# Tuning an antibody against a helix-turn-helix regulator

The target, a helix-turn-helix transcriptional regulator from Phaeodactylibacter sp.: MAMYISKNINFLRKGLGFTQGDVAEKIGKTIATVSDYEKGRSLPPLDITVKLCNLFGVTLDELVSRDLAREGYSPQQPLPKEHTDKGNPELLNRLLVQKLEEVAEELKENYPEAYRKLKLEELIRKGK

The starting antibody Fv: VH: DVHLQESGPGLVKPSQSLSLTCYVTGYSITLVSLWTWIRQFPGNKLEWMGYILFDGSTSYNPSLKNRISITRDTSKNQFFLKLNSVTAEDTASYYCAALVLGPGGFMDYWGQGTTLTVSS VL: QIVLTQSPAIMSASPGEKVTLTCSASSTIDDGNLYWYQQKPGSSPKLWIYSTSNLASGVPARFSGSGSGTSYSLTISSLEAEDGASYFCHQHLVSSSTFGGGTKLEIK

Predicted complex (target, then binder):
């Protein structure tokens, strides 16, 4: 049974931009202990391994049993399947409504007569 | 698959606040990743502004710490930048970006950037 | 706060040449947190090399990275015309992320 926990701790820490001190603080150990875990000189006990999973946002199986640097991480439950950005009309509509809200606020602050004449609040309400 | 898009006002008066939204599709902002705001000044100098982690924790560039706020709305899969008390020195292109774990290691994704001008 | 220095700001080279770009840090940094980005005019930066020596997905094998301590480099073994871009080193840390000033590589 291959174990990748030492490699994965090092890989995830560096990718997420943590120092060994950052990790040590979060798991209640010393920098030297974290260094030993990364080098494979000692294995973290189960309670520490669970803390590492929470810190890195991965499952126990992913941290211990998968070579994350080579295999990567595939989210199991992504947001609703996305097409290209040009093919998502609901996203496009939300972006357009958001832009209208930004323009309306700018006009209201800086050009109140133009704001009143254009009736942007009615258009924004209809787009929601 | 993963797409990021900035949205914001383009022009802001001095002393006002800048608010930007990053719209994210194709990846949940609650999965393992770093969600980041970076700006690029005229002359191409890059400055990291801050990030919000997948768990909602934040870290800010110390030079911006008293003016910056980064928040998120996980139900809309969006994260936000607010920068208070802007001056002409805040004129830059603003990017949202992410570093996510993918096949063969970490992969980055950047929005197209949005130019913000601070002018009286 | 750590300073990353990239000199010169502009470098010219011809196709086929070996090119080395350097990044010097004001104090020792963890080589696992040293990244390189490529940026072409009109485009967003792209991760090119992570953790000193690992090529990001899709980066040609002619690129390599090396270094430790305060001295890091990006090397192109045989320059191609499409390699003309600005290259930035970056300390990837959650509390003190910092970019170098960049080197613009121009193709003769």
């Amino acid at each position: 049974m291959a174990m990748y926990i030492s490699k994965n701790i090092n890989f995830l820490r560096k990718g997420l931009g943590f120092t060994q001190g950052d990790v040590a603080e979060k798991i209640g150990k010393t920098i030297a202990t974290v260094s030993d875990y990364e080098k494979g000189r000692s294995l973290p006990p189960l309670d520490i391994t669970v803390k590492l999973c929470n810190l890195f946002g991965v499952t126990l199986d992913e941290l211990v049993s998968r070579d994350l640097a080579r295999e990567g991480y595939s989210p199991q439950q992504p947001l609703p399947k996305e097409h290209t950005d040009k093919g998502n009309p609901e996203l496009l509509n939300r972006l357009l409504v958001q832009k209208l809200e930004e323009v309306a606020e700018e006009l209201k602050e800086n050009y109140p007569e133009a704001y009143r004449k254009l009736k942007l609040e009615e258009l924004i309400r209809k787009g929601k | 698959d993963v797409h990021l898009q900035e949205s914001g006002p383009g022009l802001v008066k001095p002393s006002q606040s800048l608010s930007l939204t990053c719209y994210v599709t194709g990846y949940s902002i609650t999965l393992v990743s770093l969600w980041t705001w970076i700006r690029q000044f005229p002359g191409n100098k890059l400055e990291w502004m801050g990030y919000i982690l997948f768990d909602g924790s934040t870290s800010y560039n110390p030079s911006l710490k008293n003016r910056i706020s980064i928040t998120r709305d996980t139900s809309k899969n969006q994260f936000f930048l607010k920068l208070n008390s802007v001056t002409a020195e805040d004129t830059a292109s603003y990017y949202c970006a992410a570093l996510v774990l993918g096949p063969g290691g970490f992969m980055d994704y950047w929005g197209q950037g949005t130019t913000l001008t601070v002018s009286s | 706060q750590i300073v990353l220095t990239q000199s010169p700001a502009i470098m010219s080279a011809s196709p086929g040449e070996k090119v080395t770009l350097t990044c010097s840090a004001s104090s020792t940094i963890d080589d696992g947190n040293l990244y390189w980005y490529q940026q072409k005019p009109g485009s967003s930066p792209k991760l090119w090399i992570y953790s000193t020596s690992n090529l990001a997905s899709g980066v040609p094998a002619r690129f390599s990275g090396s270094g430790s301590g305060t001295s890091y480099s990006l090397t192109i073994s045989s320059l191609e015309a499409e390699d003309g871009a600005s290259y930035f080193c970056h300390q990837h840390l959650v509390s003190s992320s910092t970019f170098g000033g960049g080197t613009k590589l121009e193709i003769k």

The site centred on a target helix (F11 to L16), the loop after it (G17, F18) and a separate loop bearing Y73 and P75. Antibody residues are marked HC (heavy chain) or LC (light chain) and numbered sequentially along each chain; unmarked residues belong to the target. All structures and effects on binding were computed, not measured. Each step was compared with the reference, the best design so far.

## Step 1: HC L34P + P103V

HC L34 in CDR-H1 grazed L16, and HC P103 in CDR-H3 grazed G72. The variant behaved in prediction as a severely compromised binder. It gave no reliable pose. Adding one proline and removing another may have disturbed the backbone, but their effects could not be separated.

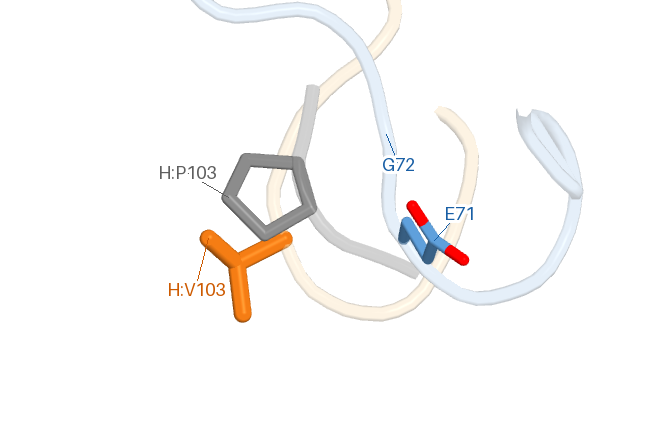
HC P103V laid onto the earlier pose, with the old side chain gray, the new one orange, and target E71 and G72 blue. Throughout, dashed lines are the polar contacts of just the one model drawn; the text counts only contacts that most of the models share.

## Step 2: HC P103T

The proline beside G72 was replaced alone, by threonine. This substitution was expected to lower affinity for the target. The complex could not be modelled with confidence, perhaps because the proline ring had helped shape CDR-H3.

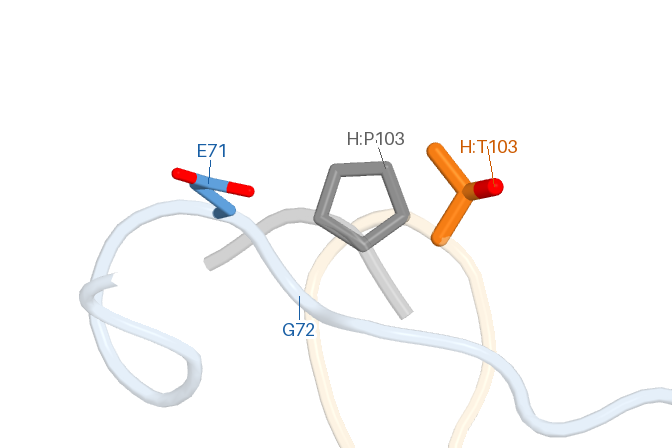
HC P103T beside target E71 and G72.

## Step 3: HC F106Q

HC F106 in CDR-H3 lay against F11, L12 and G15. With glutamine there, predicted binding was far down versus the reference. No dependable pose emerged. A flexible, polar amide was probably a poor replacement for a ring on this hydrophobic helix face.

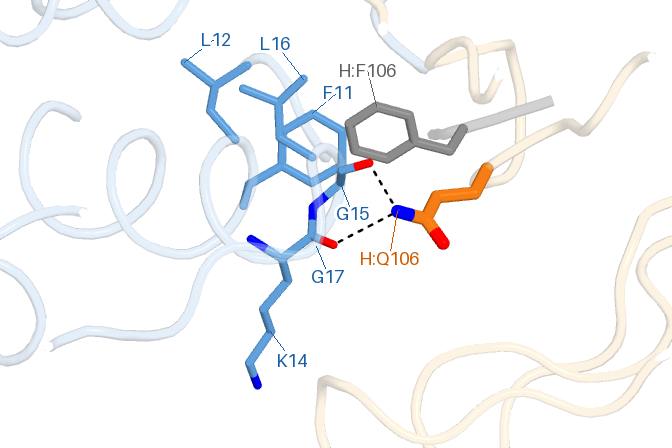
HC F106Q with target F11, L12, G15 and L16.

## Step 4: HC L101Q

HC L101 in CDR-H3 rested on F11 and Y73. Modelled binding under HC L101Q was greatly impaired. The antibody's placement became uncertain. Glutamine is close to leucine in size, so polarity beside two aromatic rings was the likely problem.

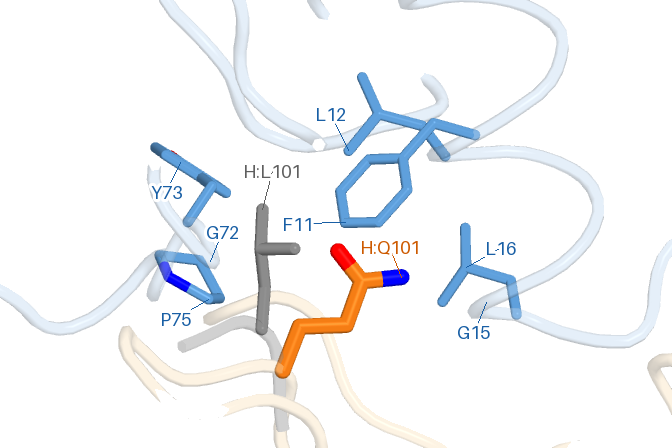
HC L101Q with target F11, L12, Y73 and P75.

## Step 5: HC F54H + F106W

HC F54 in CDR-H2 only brushed N54 and L55 of the target, while HC F106 covered F11, L12 and G15. Our model suggested that the pair enhanced recognition of the target, and this variant became the reference.

HC H54 contacted L16, F56 and G57 and hydrogen-bonded to the backbone of L55, F56 and G57. HC W106 kept the old helix contacts, reached L16 and hydrogen-bonded to the F11 backbone. Both rings offer a packing surface with polar nitrogen, which plausibly suited hydrophobic patches edged by accessible backbone. Neither substitution could be credited alone.

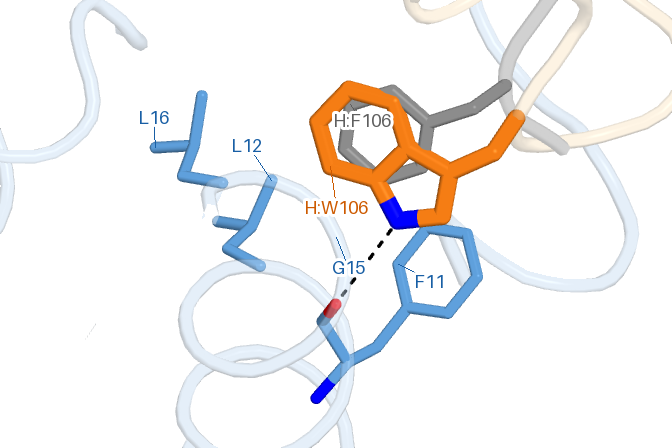
HC F106W with target F11, L12, G15 and L16.

## Step 6: HC W106L

Leucine replaced the tryptophan spanning F11, L12, G15 and L16. Predicted affinity stood far below that of the reference. No convincing pose remained, suggesting that hydrophobicity without a broad ring was insufficient here.

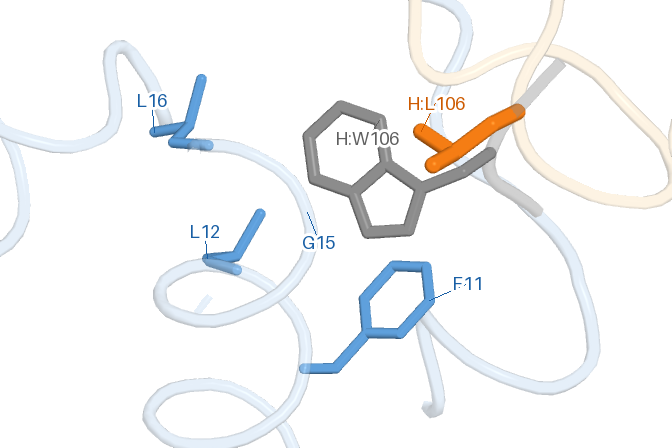
HC W106L with target F11, L12, G15 and L16.

## Step 7: HC G102V

HC G102 in CDR-H3 shared a backbone hydrogen bond with Y73. The valine variant behaved in the model as a binder roughly equivalent to the reference and was not kept. Valine skimmed A69 and G72. The Y73 bond passed to HC L101, which also met G72, and HC G104 gained a backbone bond with A69. The loop apparently traded contacts for others of similar value.

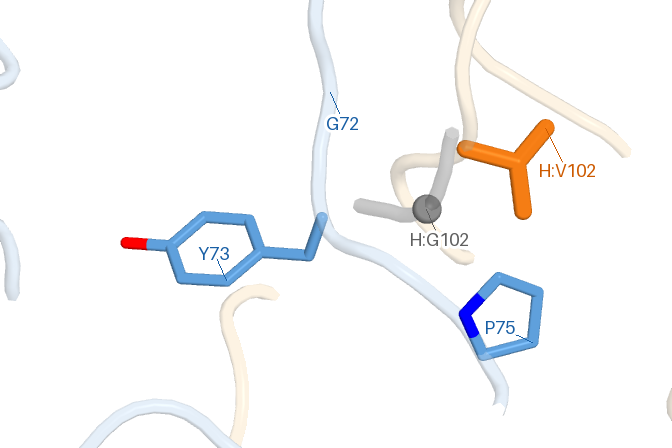
HC G102V with target G72, Y73 and P75.

## Step 8: HC P103L

In this reference, HC P103 leaned on P75. Leucine in its place was expected to lower affinity sharply. No trustworthy pose was found. As with threonine, losing proline's backbone restraint was a plausible cause.

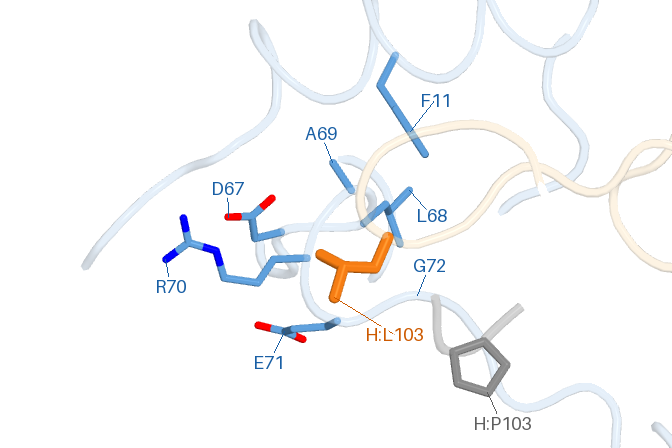
HC P103L laid onto the earlier pose, with target F11 and D67 through G72.

## Step 9: HC T30I

HC T30 in CDR-H1 made marginal contact with H83. With isoleucine there, computed binding was about flat versus the reference, which was retained. Isoleucine found no lasting partner, and HC L101 lost a contact with L68. Neither lost contact seemed to matter much.

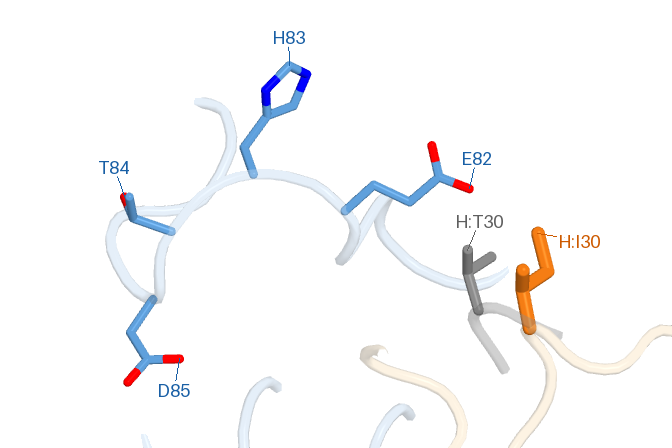
HC T30I near target E82, H83, T84 and D85.

## Step 10: LC N33F

LC N33 in CDR-L1 touched K14 only lightly in the reference. Predicted binding under LC N33F was improved, and the substitution was carried forward. Phenylalanine settled against K14 and G17. Its ring probably covered the lysine's hydrocarbon stem and the open surface at glycine better than a small amide could.

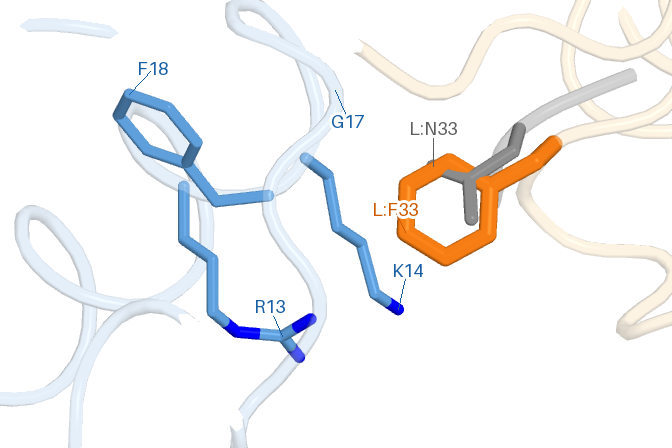
LC N33F with target R13, K14, G17 and F18.

## Step 11: LC L93N

LC L93 in CDR-L3 grazed G17 and T19. Our model suggested that asparagine strongly hindered recognition. It made no stable target contact, and HC L99 lost its packing on G15, LC H92 its hydrogen bond to the G15 backbone, and LC V94 its packing on G17. The leucine may have positioned these residues despite touching little itself.

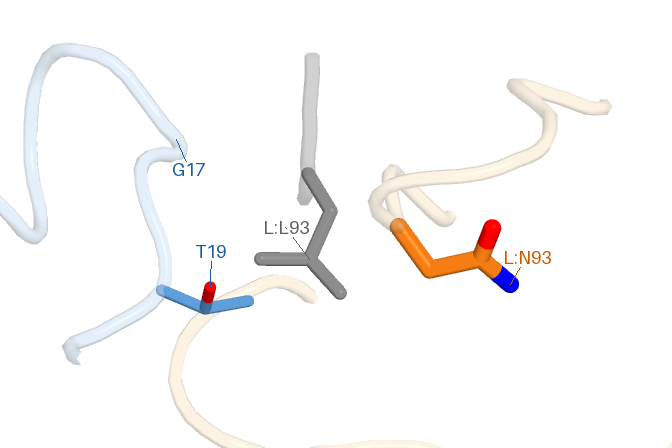
LC L93N with target G17 and T19.

## Step 12: HC G56R

HC G56 in CDR-H2 had no consistent contact with the target. Computed affinity after HC G56R stood about level with that of the reference, and glycine stayed. Arginine found no partner either, so its charge presumably had little to act on.

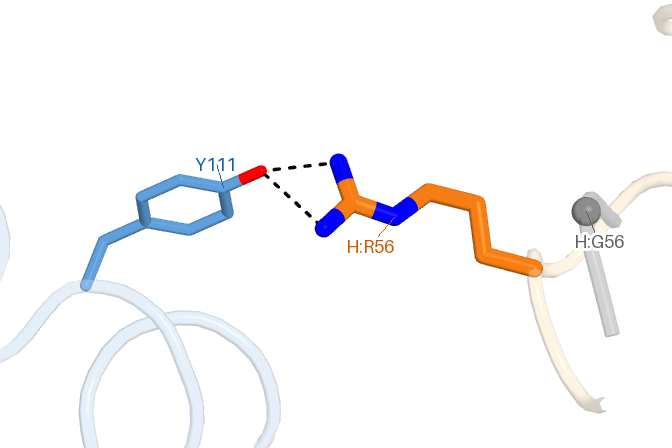
HC G56R with target Y111.

## Step 13: HC L101E

HC L101 now nestled against F11, L68 and Y73. The glutamate variant behaved in prediction as a badly compromised binder. Its pose could not be established. Burying a charge among hydrophobic groups is costly, which fitted the result with glutamine.

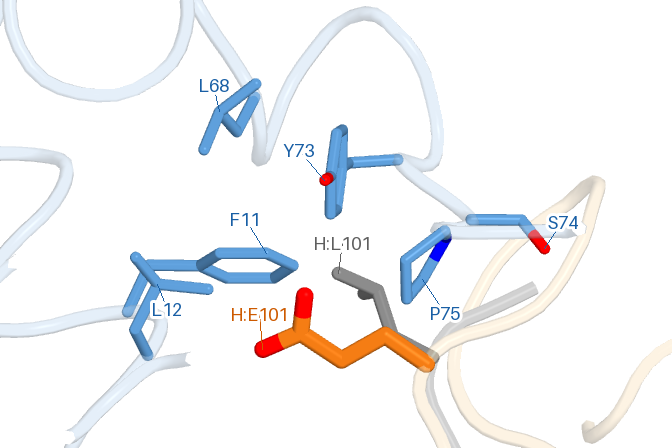
HC L101E with target F11, L68 and Y73.

## Step 14: LC V94F

LC V94 in CDR-L3 contacted G17 and F18 and shared a backbone hydrogen bond with G17. Phenylalanine was expected to raise affinity, and it joined the reference. The hydrogen bond and F18 contact persisted, while packing on G17 disappeared. A second aromatic ring may have suited F18, though the contacts alone did not explain the gain.

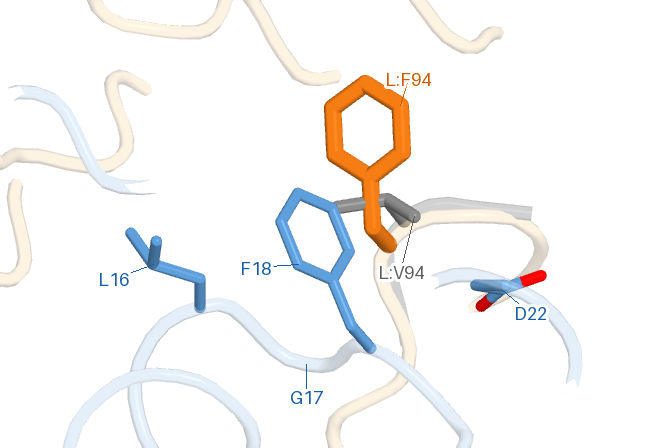
LC V94F with target L16, G17, F18 and D22.

## Step 15: HC W106V

HC W106 still covered the helix and bonded to the F11 backbone. With valine there, modelled binding was far down versus the reference. Valine held no steady contact, and the pose shifted. HC L101 moved onto L12 and G15, stopped packing against Y73 and took over HC G102's backbone bond to it; HC L99 left G15. The loop seemed to rearrange around the space the ring had vacated.

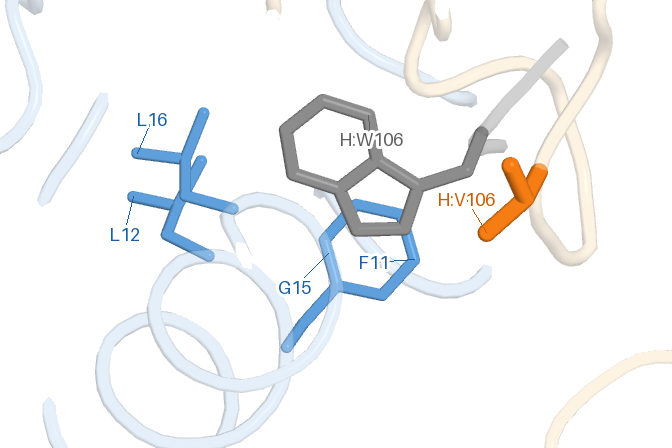
HC W106V with target F11, L12, G15 and L16.

## Step 16: HC L53Y

HC L53 in CDR-H2 sat against F18. Predicted binding under HC L53Y was impaired. Tyrosine reached both L16 and F18, but HC H54 lost its hydrogen bond to the F56 backbone. The larger ring may have nudged its neighbour, costing more than the added packing returned.

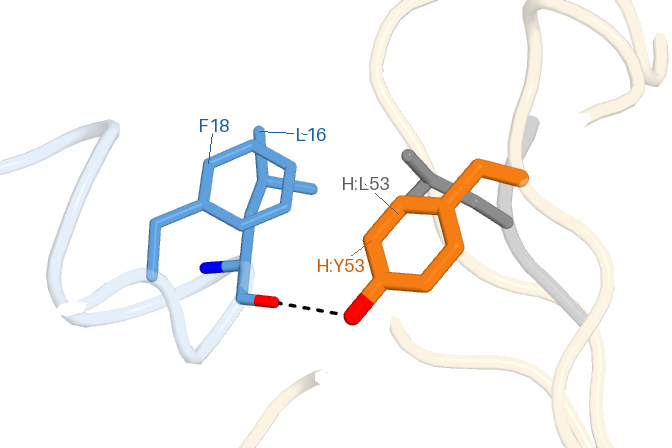
HC L53Y with target L16 and F18.

## What this target wants from a binder

The best design carried HC F54H + F106W and LC N33F + V94F, and was predicted to bind far better than the start.

Its sequence: VH: DVHLQESGPGLVKPSQSLSLTCYVTGYSITLVSLWTWIRQFPGNKLEWMGYILHDGSTSYNPSLKNRISITRDTSKNQFFLKLNSVTAEDTASYYCAALVLGPGGWMDYWGQGTTLTVSS VL: QIVLTQSPAIMSASPGEKVTLTCSASSTIDDGFLYWYQQKPGSSPKLWIYSTSNLASGVPARFSGSGSGTSYSLTISSLEAEDGASYFCHQHLFSSSTFGGGTKLEIK

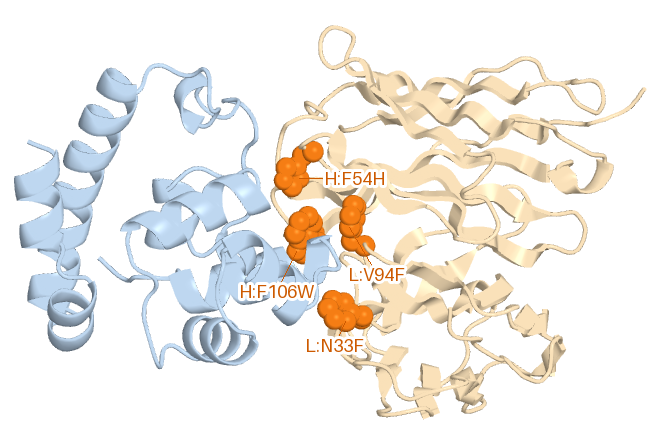
The final complex, with the target pale blue, the antibody pale orange and the changed side chains as orange spheres.

The predictions favored a large aromatic at HC 106 over the helix, and hydrophobic leucine at HC 101 against F11 and Y73. Tryptophan at HC 106 and histidine at HC 54, favored as a pair, combined packing with hydrogen bonds to the target backbone. Phenylalanines at LC 33 and LC 94 suited the stretch from K14 to T19, alongside backbone-directed bonds from LC H92 to G15 and LC F94 to G17.

They also favored keeping HC P103 and LC L93, probably as loop supports. They disfavored polar or charged residues at HC 101, smaller nonaromatic ones at HC 106, and tyrosine at HC 53. The substitutions tried at HC 30, 56 and 102 offered no clear predicted benefit.